How can a binder grip a mostly helical surface where greasy side chains lie among charged arginines and glutamates? That is the problem posed by this site on a DNA-binding SARP family transcriptional activator from Actinomycetes. The binder is a nanobody, numbered sequentially along its chain. All structures and binding changes here come from computation on predicted interfaces, and none is measured.

Target: MDHAPDRLRFAVLGPVRAWRAGTELDLGTRQQRAVLVALLLRRGCPVSADELIDGVWGEEPPRTALGAVRTYVSRLRHLLEPAKVDRRSRTVLVSIGDGYALRTGRDATDLDLFERLLGQARTARMAGDLDVACRAVQQALRLWRGEPMVDIPGPFAAGRRLAMSERGRSAMELRIELDLAAGRYDEAGAELFALVAEYPLRERLTELLMVALYSAGRQAEALAAYTRTRRVLDDRLGIDPGPRLRDLHRRILTADCETLMTTVDGMVR

Starting binder: EVQLVESGGGLVQTGDSLRLSCAASGSINDGYSMAWFRQAPGKQRELVARVSSGGSTEYADFAKVRFTISRDTAKQTVYLQMSSLRPEDTAVYYCAVFIGFLIYWGQGTQVTVSS

Predicted structure:
């Protein structure tokens, strides 16, 4: 459905950005944006001034931290409230008790939309609509413009960045799993060669590559992919491949093919 | 939307050099990596070289001595200088950009090395 003309939109799956009715807002300094994300990712829950200070500076805030937070909140309020500026009409960045809450509509952030699209993909997969599921995951992944909240300081953003990045990687793997479940082995294999090069320590990608290659009748190349990843793991970390990757290698060597598709579904734990 | 256009391919003789270029259109934030891949007929795509967002480079074993990857960030362009070309280098060469968790591919440029 169409959005209201004054609707706010936020990007956090890359550089932090915001728009009102399609017009980009100047969000100011990195610390001001750190306050914004701490409020935004609490999804409307009140955040105390002390929590904001902890999120931006951690254990060693400056003596001026409380004043800085108040200044950043004031500036953000000016940017985010609608042009009709009656104090009683403030509905976006409100004071609640000794803290603040940022109120936005459904799917106001790219993160919210990302999670909703993944939910749609899961529903489509359960219904057997693999192409619909794959398109939904692809749409979700297109929302990512790089490292989440890049250049945003403080322990709150750092912790959320790690969690969000893992969710993004899981979605990337899901898209490939859906391609393989749909029988698109050559297409997935071509992409997996590039993904393994970019993420050489993620054994799951090598597992998927081996399944794609074996399923396309390319057993020798599947075994070579295992050997390359074993060498990278040893060279960089001094470790052997984990049990799941070793078991897949053994099954391909012995032509024990009956269970390979369970690796695609993520049912092999 | 990011689109990639490769150029510089063609038919050359063994021992010749070629310089491939790949220009990205559209706005790309900093923090992306770019790479060259190649695909010979009947084979899977393989990494030739990549340059990270920080400028570090990585090469496949067959490319380490003979090929050089470089990037012009201002032009959003990556180059592959290929020297001492051999018939086994014959392939379609593809540019790739990694943004977030997706790979964007060019259409490819053919390199054919005759003996």
């Amino acid at each position: 459905m169409d959005h209201a003309p004054d609707r706010l939109r936020f990007a956090v799956l890359g550089p932090v950005r915001a728009w009102r009715a399609g017009t980009e807002l100047d969000l100011g300094t990195r610390q001001q944006r750190a306050v914004l994300v701490a409020l935004l990712l609490r999804r409307g829950c009140p955040v105390s001034a002390d929590e904001l200070i902890d999120g931006v500076w951690g254990e060693e805030p400056p003596r001026t931290a409380l004043g800085a937070v108040r200044t950043y909140v004031s500036r953000l309020r000016h940017l985010l409230e609608p042009a009709k500026v009656d104090r009683r009409s403030r509905t976006v960045l409100v004071s609640i008790g000794d803290g603040y809450a940022l109120r936005t509509g459904r799917d106001a952030t790219d993160l919210d939309l990302f999670e909703r699209l993944l939910g749609q993909a899961r529903t489509a997969r359960m219904a057997g609509d693999l192409d619909v599921a794959c398109r939904a995951v692809q749409q979700a992944l297109r929302l990512w413009r790089g490292e989440p909240m890049v250049d945003i300081p403080g322990p709150f953003a750092a912790g959320r960045r790690l969690a969000m990045s893992e969710r993004g990687r899981s979605a990337m793997e899901l898209r490939i799993e859906l391609d393989l479940a749909a029988g698109r082995y050559d297409e997935a294999g071509a992409e997996l060669f590039a993904l393994v090069a970019e993420y050489p320590l993620r054994e799951r990608l090598t597992e998927l590559l081996m399944v794609a290659l074996y399923s396309a009748g390319r057993q020798a190349e599947a075994l070579a992919a295992y050997t390359r990843t074993r060498r990278v793991l040893d060279d960089r970390l001094g470790i052997d491949p984990g049990p799941r990757l070793r078991d897949l290698h053994r099954r391909i060597l012995t032509a024990d093919c009956e269970t390979l598709m369970t690796t695609v579904d993520g049912m092999v734990r | 939307e990011v689109q990639l256009v490769e150029s510089g391919g063609g038919l050359v003789q063994t021992g010749d050099s070629l310089r491939l270029s790949c220009a990205a259109s559209g706005s790309i934030n900093d923090g992306y990596s770019m790479a060259w891949f190649r695909q010979a007929p009947g084979k899977q795509r393989e990494l030739v070289a990549r340059v990270s967002s920080g400028g570090s480079t990585e090469y496949a074993d067959f490319a380490k001595v003979r090929f050089t990857i470089s990037r012009d960030t201002a032009k959003q362009t990556v180059y592959l200088q290929m020297s001492s070309l051999r018939p086994e280098d014959t392939a379609v060469y593809y540019c790739a950009v990694f943004i977030g968790f997706l790979i964007y591919w060019g259409q490819g440029t053919q390199v054919t090395v005759s003996s």

Each step alters the parent sequence, meaning the best binder so far.

Problem: In the binder's CDR3, Phe101 lies against target Leu141, Trp144, Ser165, Gly168, Arg169 and Met172. Is Phe101Tyr a gain, a loss or a wash?

Solution: A predicted wash, so the parent sequence stays. Tyrosine hydrogen-bonds to the Ser165 backbone but loses the Leu141 contact, perhaps an even trade.

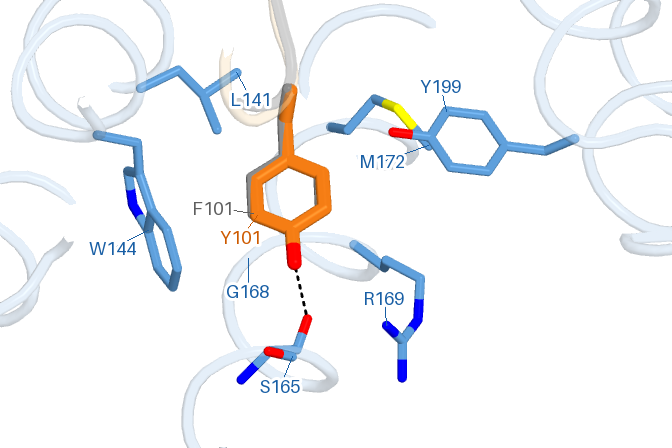
Phe101Tyr among target Leu141, Trp144, Ser165 and Met172, with the old side chain gray, the new one orange and target residues blue. These views use one predicted model apiece and draw its polar contacts as dashes; the text goes by what most predictions agree on, which may be fewer bonds.

Problem: Asn29 in CDR1 touches target Pro15. True or false: Asn29Trp weakens binding.

Solution: False; predicted binding barely shifts, and Asn29 stays. Tryptophan also reaches target Arg17, but extra contact at this edge seems to count for little.

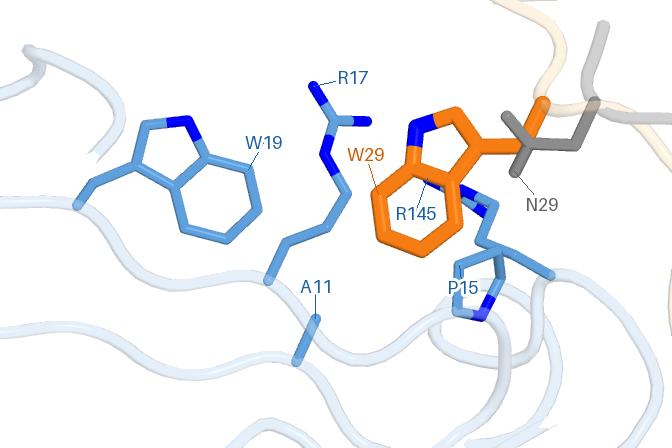
Asn29Trp near target Pro15 and Arg17.

Problem: Arg50 in CDR2 forms a salt bridge with target Glu198. Does Arg50Phe help, hurt or make no difference?

Solution: It is predicted to help, and joins the parent sequence. The ring rests on target Ala197 and Glu198. Covering this helix face may be worth more than a salt bridge that competes with water.

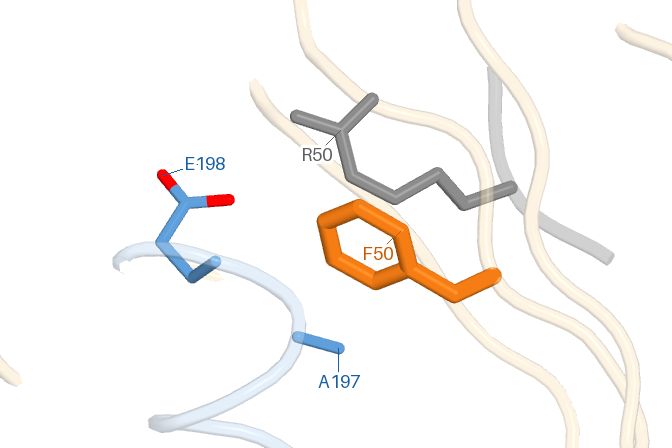
Arg50Phe beside target Ala197 and Glu198.

Problem: Ser33 in CDR1 hydrogen-bonds to target Glu198. Is Ser33Leu an upgrade or a downgrade?

Solution: A large predicted downgrade, so it is dropped. Leucine touches Glu198 without a hydrogen bond, and binder Phe50 and Phe98 lose contact with that glutamate. The extra bulk probably crowds them.

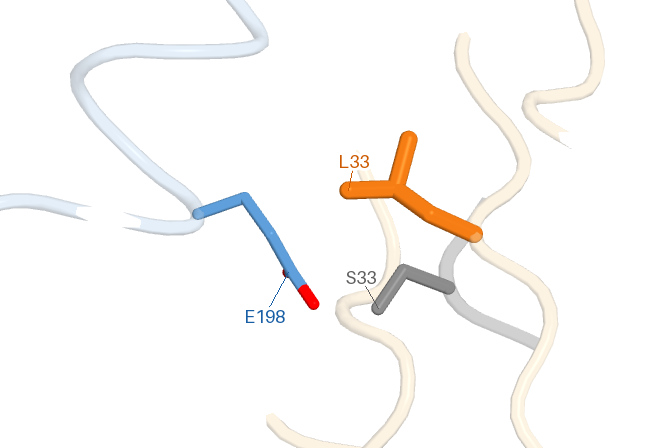
Ser33Leu beside target Glu198.

Problem: Binder Phe101 occupies the pocket around target Leu141, Trp144 and Met172. Suppose Phe101Trp is introduced. What happens?

Solution: Binding is expected to weaken, so Phe101 stays. Tryptophan touches the same residues, leaving the loss unexplained by contacts. Its double ring may fit less comfortably.

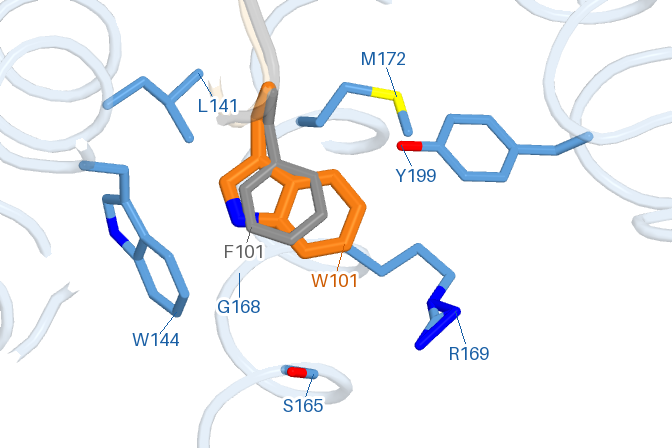
Phe101Trp among target Leu141, Trp144, Arg169 and Met172.

Problem: In CDR3, Gly100 only grazes target Trp144, Gly146 and Tyr199, while Phe101 fills the adjoining pocket. Gly100Asn/Phe101Tyr: gain, loss or wash?

Solution: A predicted gain, and both replacements are carried forward. Asn100 hydrogen-bonds to the backbone of target Trp144 and Gly146. Tyr101 bonds to the Ser165 backbone, and its own backbone bonds to target Arg175. Tyrosine alone was neutral in an earlier parent sequence, which hints at the asparagine, but this step cannot separate them.

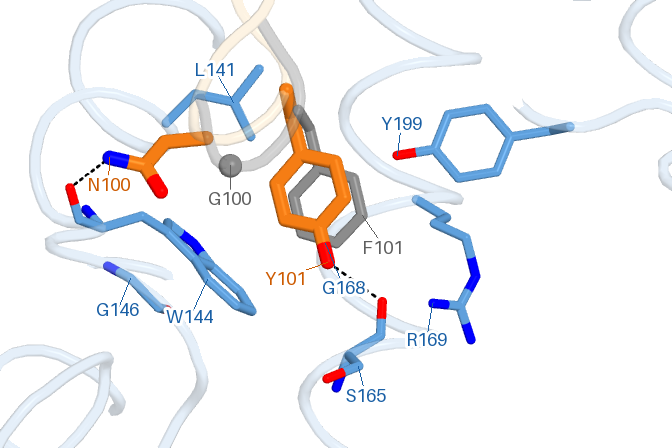
Gly100Asn/Phe101Tyr with target Leu141, Trp144, Gly146 and Ser165.

Problem: Binder Tyr101 contacts target Leu141, Trp144 and Met172 and bonds to Ser165 and Arg175. True or false: Tyr101Ser weakens binding.

Solution: True in the model, so tyrosine stays. The binder shifts, and serine touches target Arg169 and hydrogen-bonds with Tyr199 and Arg202. The ring probably serves as an anchor that serine is too small to supply.

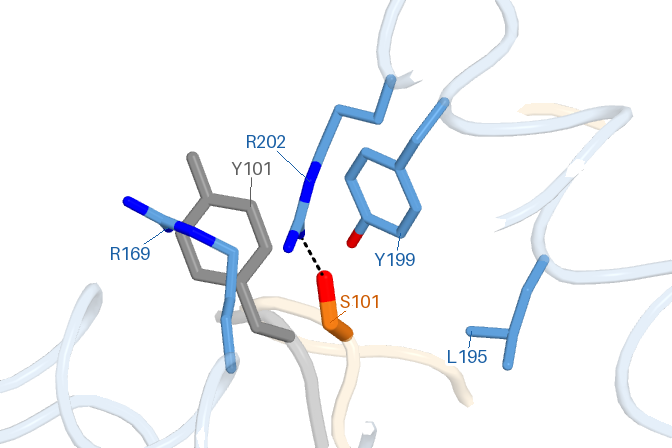
Tyr101Ser near target Arg169, Tyr199 and Arg202, with the old binder laid onto the new pose.

Problem: Binder Ser33 now barely reaches target Glu198, and Phe50 covers target Ala194, Ala197 and Glu198. Rate Ser33Asn/Phe50Tyr: helpful, harmful or neutral?

Solution: Very harmful, by prediction, and neither is kept. Both new side chains hydrogen-bond to Glu198, but binder Ser53 loses its two bonds there. They may be displacing a better-placed partner, though the blame cannot be divided.

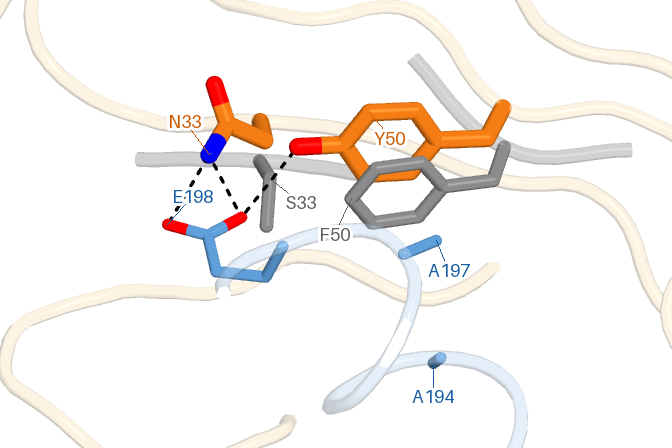
Ser33Asn/Phe50Tyr beside target Ala194, Ala197 and Glu198.

Problem: Leu102 in CDR3 sits against target Leu141, Arg142 and Arg175. Is Leu102Met an upgrade or a downgrade?

Solution: Neither; the model sees a sideways move, and leucine stays. Methionine trades Arg142 for target Gln138 and keeps the other two contacts. A similarly sized nonpolar chain apparently does the same job.

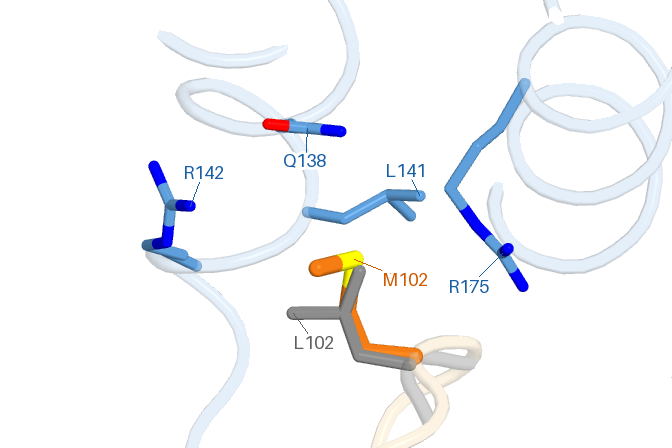
Leu102Met among target Gln138, Leu141, Arg142 and Arg175.

Problem: Binder Ser33 lies just within reach of target Glu198. What would Ser33Arg do to binding?

Solution: It would probably weaken it, so serine stays. Arginine forms a salt bridge with Glu198, but binder Phe50 loses its contacts with target Ala197 and Glu198, and binder Ser53 loses a hydrogen bond. Crowding again seems likely, despite the matching charge.

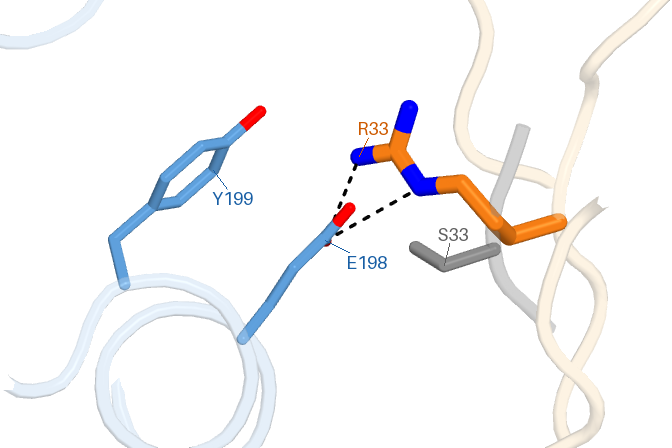
Ser33Arg near target Glu198 and Tyr199.

Problem: Binder Phe50 covers target Ala194, Ala197 and Glu198, while Phe98 in CDR3 touches target Glu191, Ala194 and Leu195. Phe50Tyr/Phe98Met: gain, loss or wash?

Solution: A predicted loss, and the pair is dropped. Tyr50 hydrogen-bonds to Glu198 but leaves Ala194, and Met98 swaps Glu191 for Glu198. Binder Ser53 again loses both bonds to Glu198. The tyrosine hydroxyl may compete with it, although Tyr50 is never tested alone.

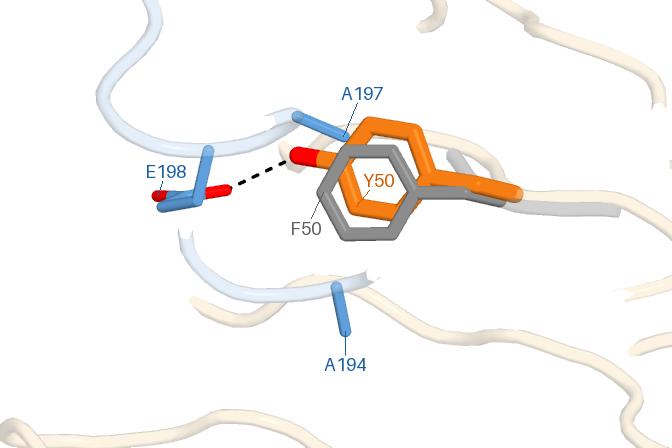
Phe50Tyr beside target Ala194, Ala197 and Glu198.

Problem: Glu58 in CDR2 touches target Ala197, and binder Asn100 bonds to the backbone of target Trp144 and Gly146. True or false: Glu58Asn/Asn100Ser weakens binding.

Solution: True, and the predicted drop is large, so neither is kept. Asn58 hardly reaches Ala197. Ser100 keeps the Gly146 bond but loses the Trp144 bond and contact with target Arg145. Both side chains are shorter, and either lost reach could matter.

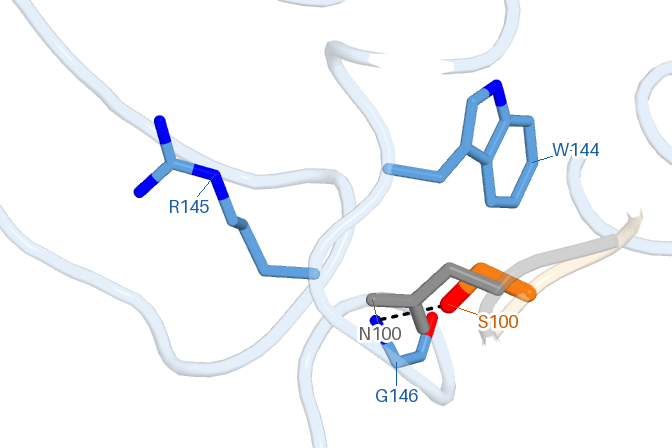
Asn100Ser beside target Trp144, Arg145 and Gly146.

Problem: Binder Tyr101 sets its ring among target Leu141, Trp144, Gly168, Arg169 and Met172. Does Tyr101Asn help, hurt or change nothing?

Solution: It hurts badly in the prediction and is discarded. The model cannot place this binder reliably, so there are no new contacts to interpret. A small polar amide presumably cannot stand in for the ring.

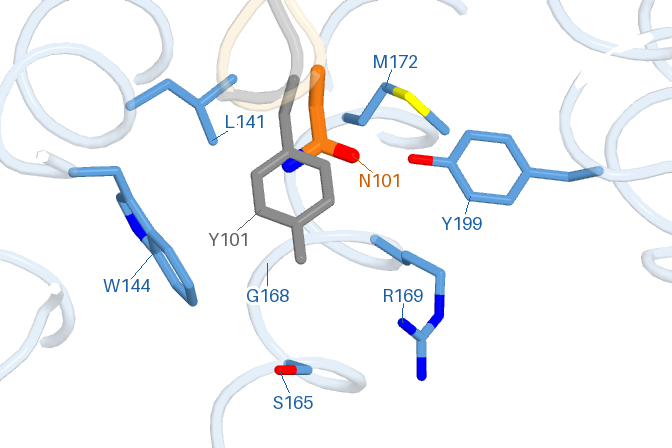
Tyr101Asn laid onto the earlier design's pose, near target Leu141, Trp144 and Met172.

Problem: Binder Leu102 touches target Leu141, Arg142 and Arg175. Is Leu102Glu an upgrade or a downgrade?

Solution: A steep predicted downgrade, so leucine stays. No trustworthy binding pose emerges. Despite the nearby arginines, this position probably needs nonpolar contact, and burying a carboxylate beside Leu141 would be costly.

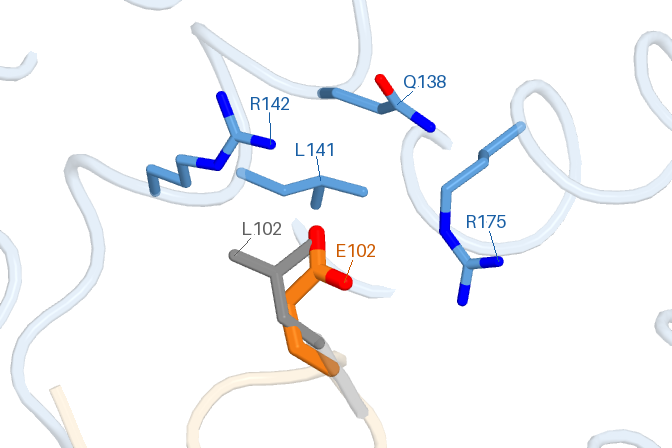
Leu102Glu with target Gln138, Leu141, Arg142 and Arg175.

Problem: Ile103 in CDR3 rests against target Glu191. Suppose Ile103Ser is introduced. How does binding respond?

Solution: It is predicted to improve, and the replacement is kept. Serine hydrogen-bonds to Glu191, and binder Trp105 gains contact with it too. A small hydroxyl likely suits the carboxylate better than a branched hydrocarbon does.

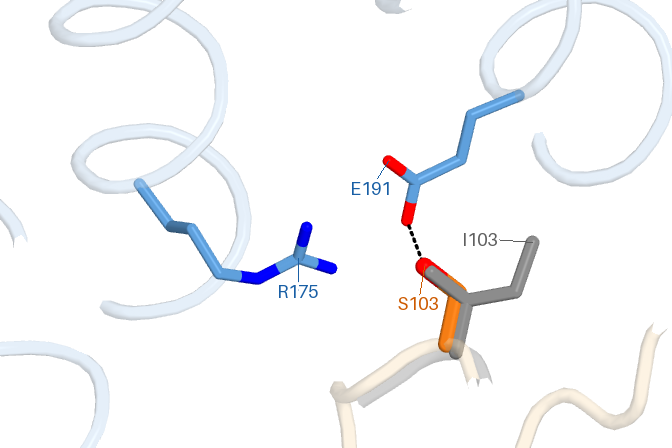
Ile103Ser near target Arg175 and Glu191.

The best design overall carries Arg50Phe/Gly100Asn/Phe101Tyr/Ile103Ser. It is predicted to bind far better than the starting binder, with a confidently modelled interface.

Final binder: EVQLVESGGGLVQTGDSLRLSCAASGSINDGYSMAWFRQAPGKQRELVAFVSSGGSTEYADFAKVRFTISRDTAKQTVYLQMSSLRPEDTAVYYCAVFINYLSYWGQGTQVTVSS

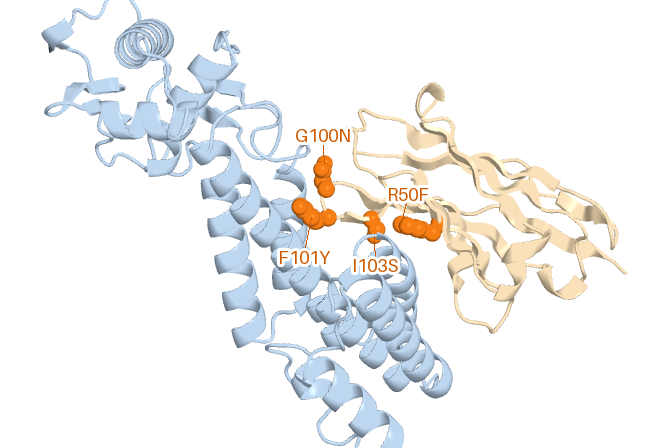
The final complex, with the target pale blue, the binder pale orange and the side chains that differ from the start as orange spheres.

For this target, the predictions favor a CDR3 anchored by phenylalanine or tyrosine at binder position 101, in the pocket around target Leu141, Trp144 and Met172, with leucine or methionine at 102. Polar groups do well where they meet a specific partner: binder Asn100, alongside Tyr101, at the target's loop backbone, and binder Ser103 at target Glu191. Binder position 50 favors phenylalanine over target Ala197 and Glu198, with a small serine at 33 and binder Ser53 free to bond to Glu198.

The predictions argue against larger side chains at binder position 33, tryptophan or small polar residues at 101, and glutamate at 102. Here a new salt bridge or hydrogen bond is no guarantee of better predicted binding, especially when it displaces its neighbors' contacts.